User: What chemical problem does this site on the ANTAR domain-containing protein from Actinomycetes pose for an antibody?

Model: Its largely helical surface mixes many acidic side chains with arginines, tyrosines and small hydrophobic patches. A binder has to cover the nonpolar parts without stranding charges away from water. Every structure and binding verdict here comes from computation, not experiment.

User: Here is the target: MTVLLDDAVTSALSHIRTGSPEHVREDLREALTSTGPVPREAIAYVEAADEHLAYGEVMEARMLLTVAHRLLAPSPLQPAAVQPAVVLPTQVSPPTTPIRV

And the starting antibody Fv: VH: EVQLQQSGAELVKPGASVKLSCTASGFFAAVYSMHWVKQRPEQGLEWIGRIQQFLRSTKYDPKFQGKATITADTSSNAAYLQLSSLTSEDTAVYFCARRAINEVYWGQGTLVTVSS VL: DIVLTQSPASLAVSLGQRATISCRASESFTEDRARGFHWYQQKPGQPPKLLIYRASELASGIPTRFSGSGSRTDFTLTINPVEADDVATYYCQQIYGGKTAFGGGTKLEIK

Backbone model:
């Protein structure tokens, strides 16, 4: 049975908070090796999400997979442009070199 | 299929700064993280940090806080590593890398030589 | 910080024989680290190349004579049989909790 990327992404989103991140990654990896014609952009989001799962960064992975899911879904009517929610980054300025005595 | 092309070798003086570039071929470079790795002779590989433009996230190894600044430009599919206050310990080859699901793509490396 | 200790630092092996390279993490972890553990091959003047990911999975295009095993803090790369093309330096890598470390490297040569 061929594993479709859409099915793997849908399953990953359902299990990412309750399942093992490694099982989610394995399912995504298998789908990417057997995927049919899908948008290249969806592949990029799935691959990027896999990297975040490797770091244990589940929130980041979920954001990227949500975009992949929308890119893989049938176009129901006029899907709006998707902007990821920007988690307010801790804006890390490189430490200014404070002069200390 | 993905290729990472790095800028050419640098010869710089102690105390100076240098900015290295890494350009990715292919689409959607901003969706992936770009990593920077240092390799001194006989010292092995050291992870410097990564930038993920989509999430507006930059992460560094603590050893490189204040030494390295990683930036990117999505219009040119380029990432940059700036190294400041150079010393002889910064003499190394610097690699960029991009991880895919079961692949890692590496640039060819840029030699930085810090010489008085 | 994660410290990875590779052994041996160098290894000379006859063609057709088995080479075994060890990597040990400095910290005792409560969970299996195999999912973030990788092996790389690097030849002089070239960037590293991924050999094994998640401790035991072959990377794309890597021959089956390369294999990886281990769990927790102790991991092994095995090359069997060793071929001339395998002359290189081998590095382990651990990813955990947003951190990354590399081992010090093992240089493989042919006797």
């Amino acid at each position: 049975m061929t594993v479709l990327l859409d099915d793997a992404v849908t399953s990953a989103l359902s299990h990412i908070r309750t399942g093992s991140p490694e099982h989610v990654r394995e399912d995504l990896r298998e789908a990417l090796t057997s995927t049919g014609p899908v948008p290249r952009e969806a592949i990029a989001y799935v691959e990027a999400a896999d990297e975040h799962l490797a770091y244990g960064e589940v929130m980041e992975a979920r954001m990227l997979l949500t975009v992949a899911h929308r890119l893989l879904a049938p176009s129901p009517l006029q899907p709006a442009a998707v902007q990821p929610a920007v988690v307010l980054p801790t804006q890390v300025s490189p430490p200014t070199t404070p002069i200390r005595v | 299929e993905v290729q990472l092309q790095q800028s050419g070798a640098e010869l710089v003086k102690p105390g100076a700064s240098v900015k290295l570039s890494c350009t990715a071929s292919g689409f959607f470079a901003a969706v992936y993280s770009m990593h920077w790795v240092k390799q001194r002779p006989e010292q092995g590989l050291e992870w410097i940090g990564r930038i993920q433009q989509f999430l507006r996230s930059t992460k560094y190894d603590p050893k490189f806080q204040g030494k390295a600044t990683i930036t990117a430009d999505t219009s040119s599919n380029a990432a940059y590593l700036q190294l400041s206050s150079l010393t002889s310990e910064d003499t190394a080859v610097y690699f960029c890398a991009r991880r895919a699901i079961n692949e890692v793509y590496w640039g060819q490396g840029t030699l930085v030589t810090v010489s008085s | 910080d994660i410290v990875l200790t590779q052994s041996p630092a160098s290894l000379a092996v006859s063609l057709g024989q088995r080479a075994t390279i060890s990597c040990r993490a400095s910290e005792s972890f409560t969970e299996d680290r195999a999912r973030g553990f990788h092996w790389y091959q690097q030849k002089p003047g070239q960037p590293p190349k991924l050999l094994i990911y998640r401790a035991s999975e072959l990377a794309s295009g890597i021959p089956t004579r390369f294999s990886g095993s281990g769990s927790r803090t102790d991991f092994t790369l095995t090359i069997n049989p060793v071929e001339a093309d395998d002359v290189a330096t081998y590095y382990c890598q651990q990813i955990y909790g947003g951190k990354t470390a590399f081992g010090g490297g093992t240089k493989l040569e042919i006797k």

How are residues named?

Model: Binder residues carry HC or LC, for heavy or light chain, and residues without a prefix are the target's. Numbering is sequential along each chain rather than an antibody scheme. Each mutant is built on, and compared with, the running best, initially the starting design.

User: What happens with HC F28→N and HC F54→W?

Model: The mutant is predicted to bind far more weakly. Originally HC F28 rests against R40, E41 and A44, and HC F54 against Y45 and L64. The mutant has no reliable pose, so lost nonpolar surface or crowding by tryptophan are only possible explanations.

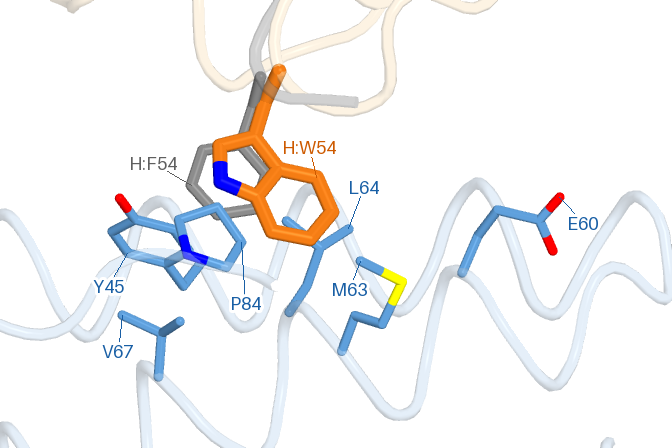
HC F54→W overlaid on the earlier pose near Y45 and L64, with the old side chain gray, the new one orange and target residues blue. These views use one predicted model apiece and draw its polar contacts as dashes; the text goes by what most predictions agree on, which may be fewer bonds.

User: And HC L55→S with LC Y53→K?

Model: This pair is computed to be strongly unfavorable, and the model cannot place it with confidence. HC L55 nestles among H52, E60, M63 and L64, a patch that small, polar serine would probably cover poorly. Framework residue LC Y53 has no stable contact, but its change could also contribute.

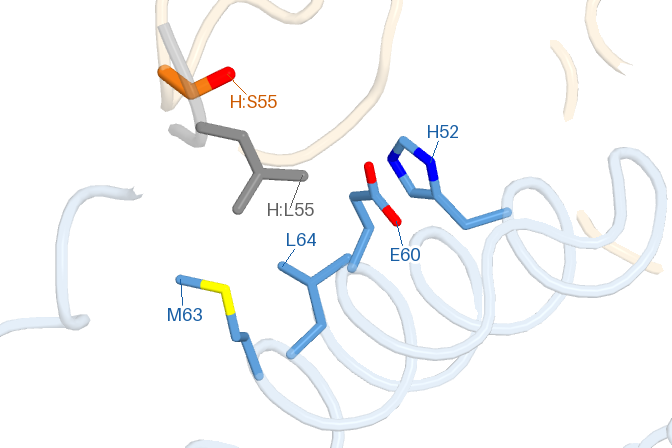
HC L55→S overlaid on the earlier pose beside H52, E60, M63 and L64.

User: What about HC R50→L and LC R35→A?

Model: Weaker binding is predicted. HC R50 lies against Y55 and forms a salt bridge with E57, and leucine keeps neither contact. LC position 35 trades E22 for A54 as the pose moves. Removing two arginines from an acidic site plausibly outweighs a new backbone hydrogen bond between LC G97 and Y55.

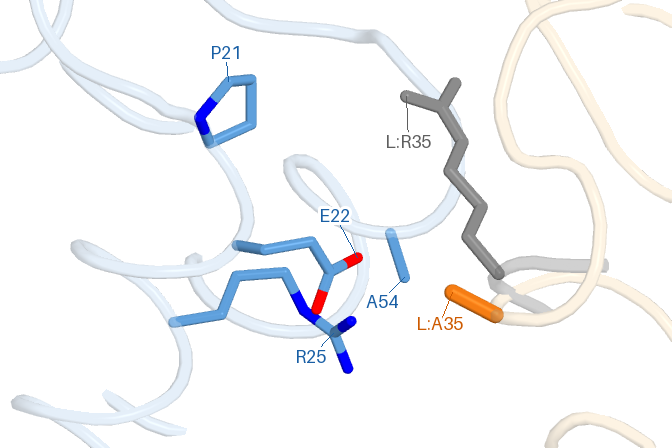
LC R35→A with E22, R25 and A54.

User: How do LC R54→T and LC I95→F fare?

Model: Predicted binding is about the same. LC R54 pairs with E26 but sits near the like charges of R25 and R29, so threonine sheds both attraction and repulsion, which may cancel. LC F95 keeps the isoleucine's contact with Y55 but not A54. The starting design remains the running best.

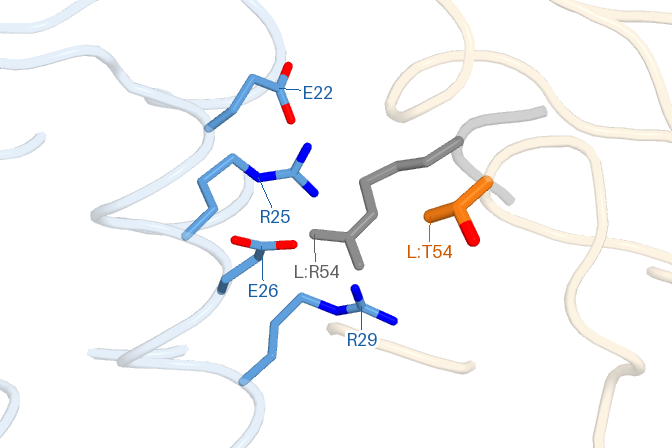
LC R54→T with R25, E26 and R29.

User: What about HC F27→D with LC K99→Y?

Model: The mutant is predicted to bind much more weakly, with no trustworthy pose. HC F27 only grazes R40, and LC K99 only grazes Y55, so these contacts do not explain the loss.

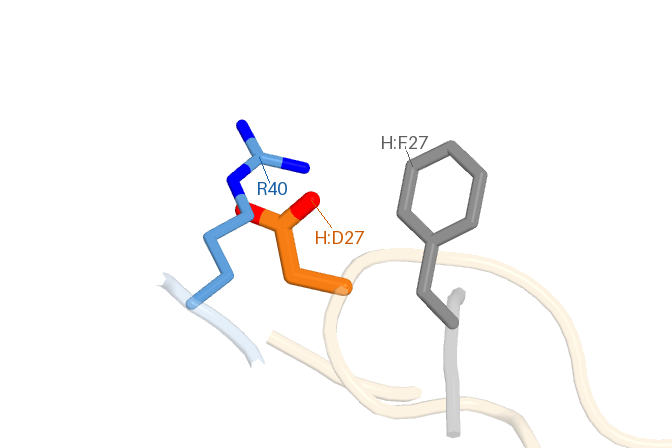
HC F27→D overlaid on the earlier pose near R40.

User: And HC F28→D with HC S57→T?

Model: Together they are computed to be unfavorable. HC D28 forms a salt bridge with R40 but lacks the ring's contacts with E41 and A44, while HC T57 newly brushes P94. The binder adopts a different pose, so the new ion pair cannot be judged alone.

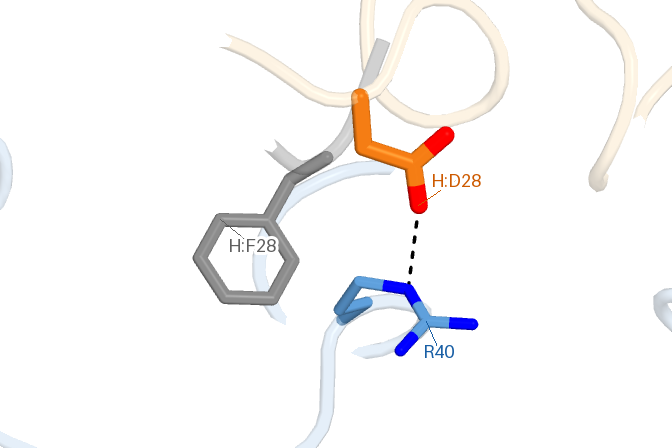
HC F28→D near R40, with the old binder overlaid on the new pose.

User: What do LC R54→F and LC E57→K do?

Model: They leave predicted binding essentially unchanged. LC F54 lies against R25 and R29 without the arginine's repulsion or its bridge to E26. LC K57, however, replaces a salt bridge to R29 with a like charge. One repulsion may simply replace another.

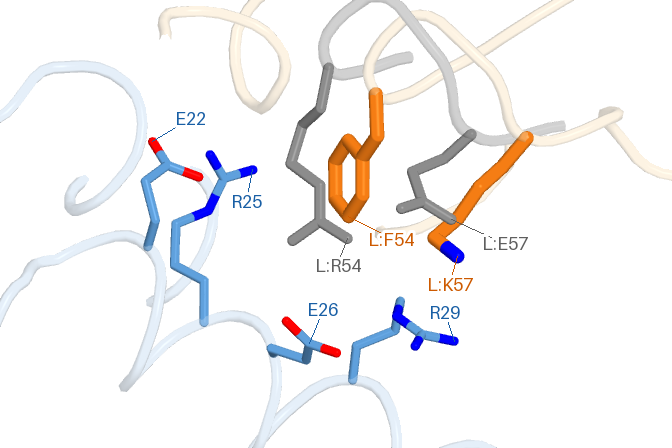
LC R54→F and LC E57→K with R25, E26 and R29.

User: How about HC S33→L and LC R54→Q?

Model: This mutant is predicted to bind more tightly and becomes the running best. HC S33 hardly reaches E51 and H52, whereas leucine fits against both and Y55. Neutral LC Q54 skims R25 and R29, giving up both the repulsion and the E26 bridge. HC R98 gains a salt bridge with E47, and HC F28 loses its close contacts. Better filling at HC position 33 is a plausible cause, though neither change is isolated.

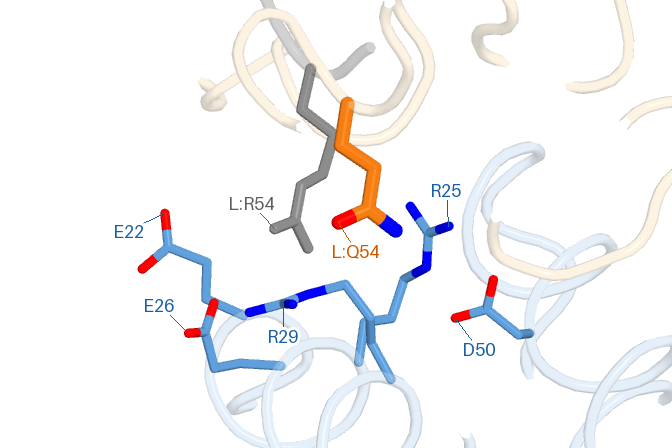
LC R54→Q with R25, E26, R29 and D50.

User: What happens with HC R99→E and LC G97→D?

Model: They are computed to be highly unfavorable. HC position 99 still touches E51, but now sets one carboxylate beside another. LC D97, like the glycine, only brushes Y55, and the pose shifts. Repulsion from the target's acidic face is a likely cause.

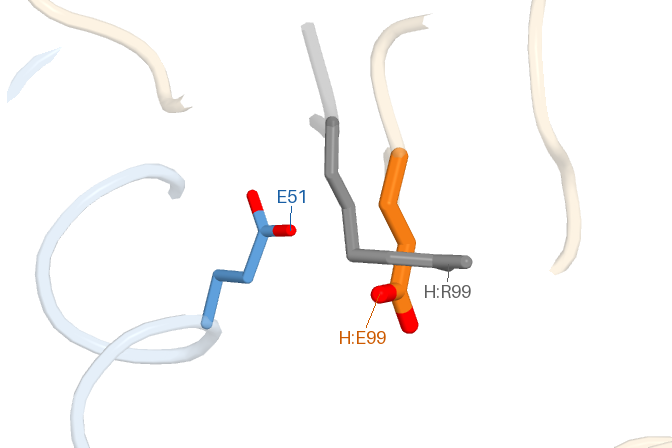
HC R99→E beside E51.

User: And LC G36→S with LC G98→K?

Model: Tighter binding is predicted, making this the running best. LC G36 has no lasting contact, but serine hydrogen-bonds to R25. LC G98 merely skims Y55 and E57, while lysine lies along E57 and forms a salt bridge. These polar partners may outweigh what the shifted pose loses, namely HC F54 against V67 and HC I101 against D50.

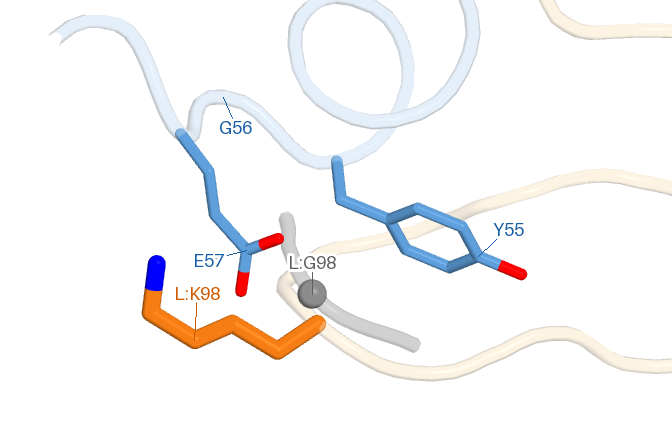
LC G98→K near Y55, G56 and E57, with the old binder overlaid on the new pose.

User: What about HC F28→Y and LC G97→I?

Model: The computed effect is neutral. HC F28 now only grazes E41, and tyrosine makes no stable contact. LC I97 brushes Y55 and G56, adding little over glycine. Both positions appear peripheral in this design.

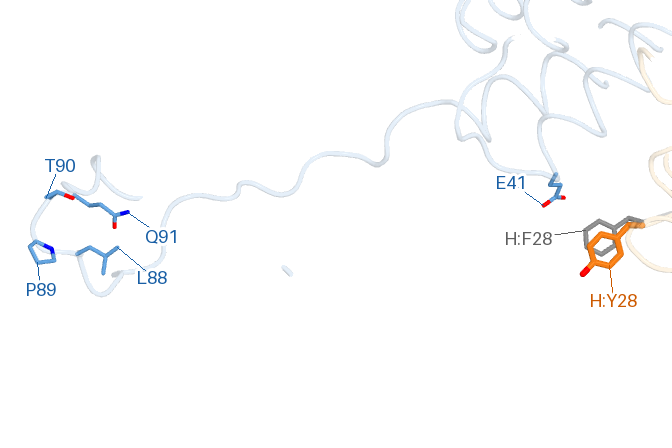
HC F28→Y with E41 and residues L88 to Q91.

User: How do HC R98→Y and LC K98→L fare?

Model: Predicted binding holds roughly steady. HC Y98 loses the salt bridge to E47, and LC L98 touches E57 without pairing with its charge. In the shifted pose HC F28 meets A44 and HC Q52 hydrogen-bonds to H52. These may compensate, or the bridges may contribute little.

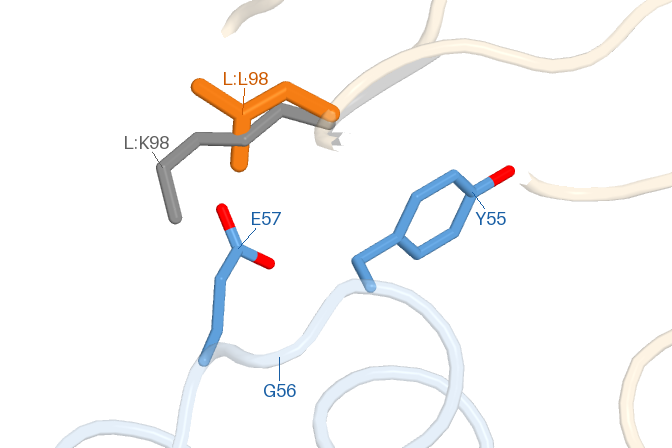
LC K98→L with Y55, G56 and E57.

User: And HC Q53→R with HC Y105→T?

Model: No real difference is predicted. Neither original residue holds the target, nor does HC T105, though HC R53 reaches V101 at the target's tail end. The pose moves, bringing HC F27 to R40 and breaking the bridge between HC R98 and E47, perhaps an even trade.

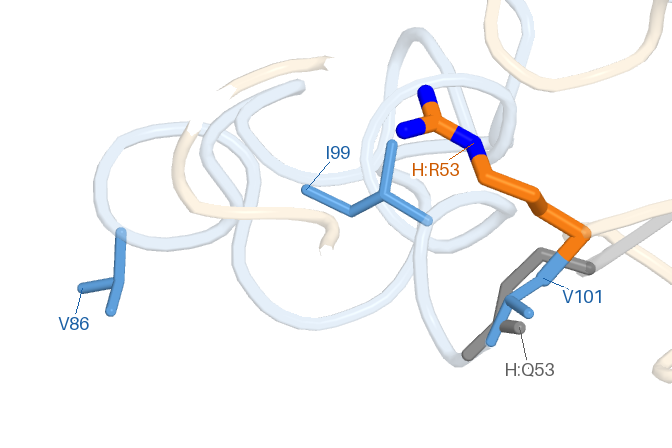
HC Q53→R with V86, I99 and V101.

User: What do HC L33→Y and HC A97→V do?

Model: The mutant is predicted to bind more weakly. HC L33 fits among A48, E51, H52 and Y55. Tyrosine keeps E51 and H52 and hydrogen-bonds to E57, but loses A48 and Y55 as the pose shifts. The ring may suit this hollow less well, although HC V97, which like alanine stays off the target, could act indirectly.

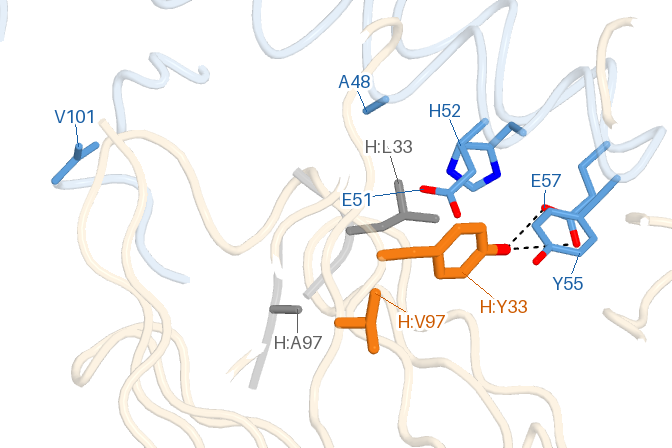
HC L33→Y and HC A97→V with A48, E51, H52, Y55 and E57.

User: What about HC A100→M and HC Y105→F?

Model: This pair is computed to be about neutral. Methionine settles against E47, which alanine only grazes, and HC position 105 stays off the target. HC L33 loses Y55 and HC R98 loses E47, possibly offsetting the added contact.

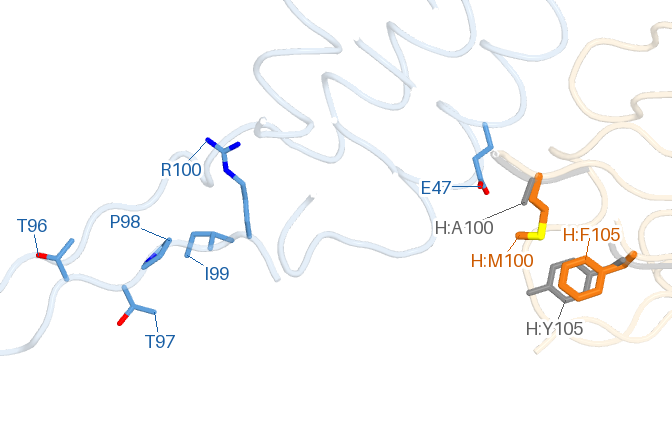
HC A100→M and HC Y105→F with E47 and residues T96 to R100.

User: And HC A30→I with HC E103→V?

Model: Binding is predicted to stay much the same. Neither position holds the target before or after, so the added nonpolar surface has no evident partner. Other contacts rearrange, with HC V31 gaining A48 and HC L33 losing it.

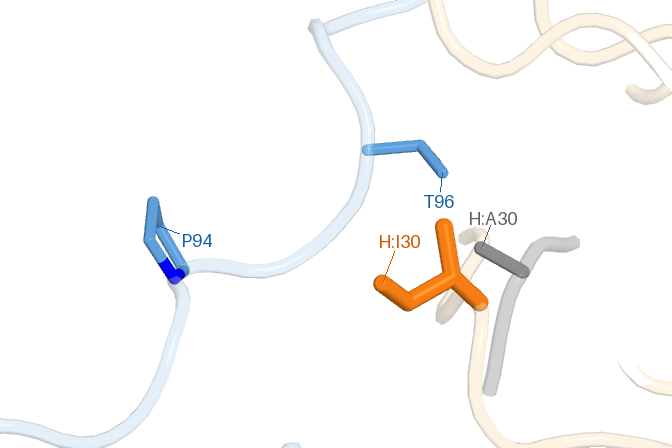
HC A30→I near P94 and T96, with the old binder overlaid on the new pose.

User: How about HC A100→Y and LC Q54→E?

Model: The combination is computed to be unfavorable. HC Y100 only grazes E47, as alanine does. LC Q54 skims R25, R29 and D50, and glutamate forms a salt bridge with R29. Yet the pose shifts, and E47 loses both its bridge to HC R98 and its hydrogen bond to the HC I101 backbone. Tyrosine's bulk or an extra acid near D50 could be responsible.

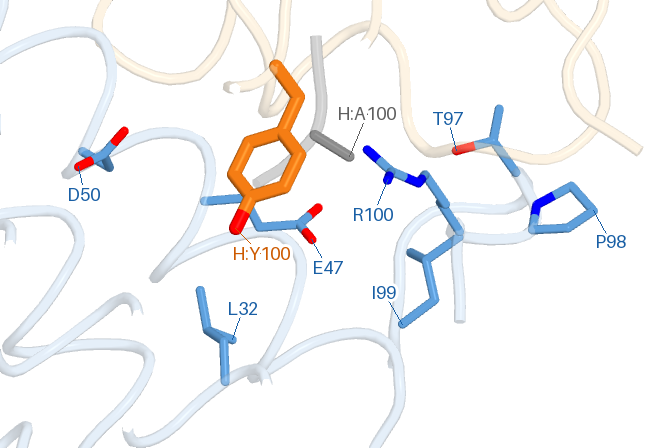
HC A100→Y with L32, E47 and D50.

User: What happens with HC Q53→H and HC E103→R?

Model: Predicted binding scarcely moves. Neither position makes a lasting contact in either form, which may be why even a charge reversal is tolerated. HC I101 gains contact with E47 while HC R98 loses its bridge there.

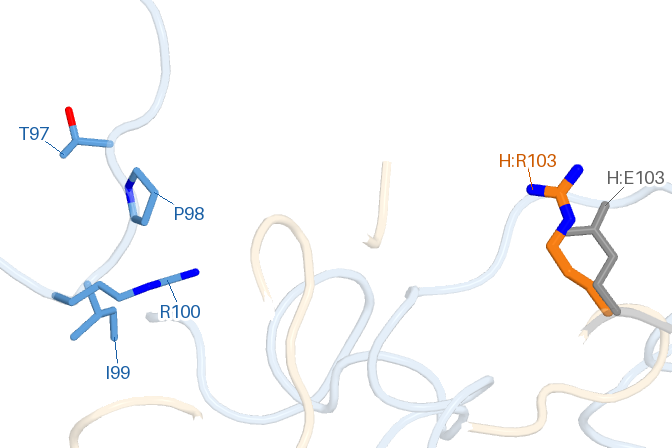
HC E103→R with residues T97 to R100.

User: Which design is best overall?

Model: The one carrying HC S33→L, LC R54→Q, LC G36→S and LC G98→K. It is predicted to bind far more tightly than the start, with a confidently modelled interface.

Its sequence is: VH: EVQLQQSGAELVKPGASVKLSCTASGFFAAVYLMHWVKQRPEQGLEWIGRIQQFLRSTKYDPKFQGKATITADTSSNAAYLQLSSLTSEDTAVYFCARRAINEVYWGQGTLVTVSS VL: DIVLTQSPASLAVSLGQRATISCRASESFTEDRARSFHWYQQKPGQPPKLLIYQASELASGIPTRFSGSGSRTDFTLTINPVEADDVATYYCQQIYGKKTAFGGGTKLEIK

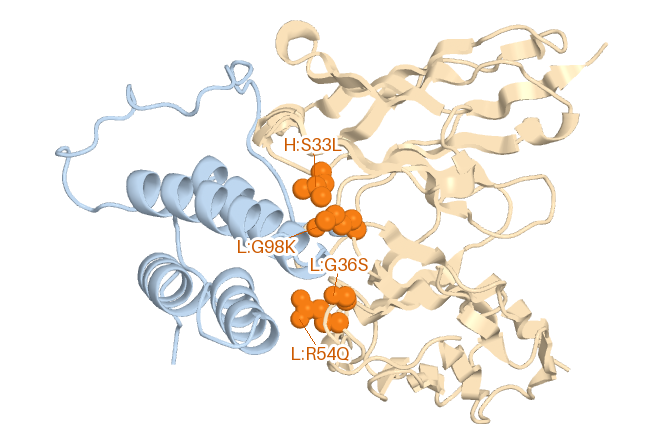
The final complex, with the target pale blue, the binder pale orange and side chains that differ from the start as orange spheres.

User: So what does this target want from a binder?

Model: The predictions favor a well-fitted nonpolar center: leucine at HC position 33 among A48, E51, H52 and Y55, HC F54 against Y45 and L64, and HC L55 against E60, M63 and L64. HC V31, HC I101 and LC I95 extend that cover, while HC Y32 and HC H35 hydrogen-bond to E47 and E51.

Around it, they favor arginines facing acids: HC R50 at E57, HC R99 at E51 and LC R35 at E22 and E26. LC K98 also meets E57, though leucine appears tolerated there. Near R25 and R29, they favor neutral LC Q54, the hydroxyl of LC S36 and the existing acid of LC E57.

They argue against an acid beside E51, removing those arginines, shrinking HC L55, or enlarging HC L33 or HC F54. Because changes come in pairs, these assignments remain inferences. A new salt bridge alone does not ensure tighter predicted binding, especially when nonpolar contact or the pose is disturbed.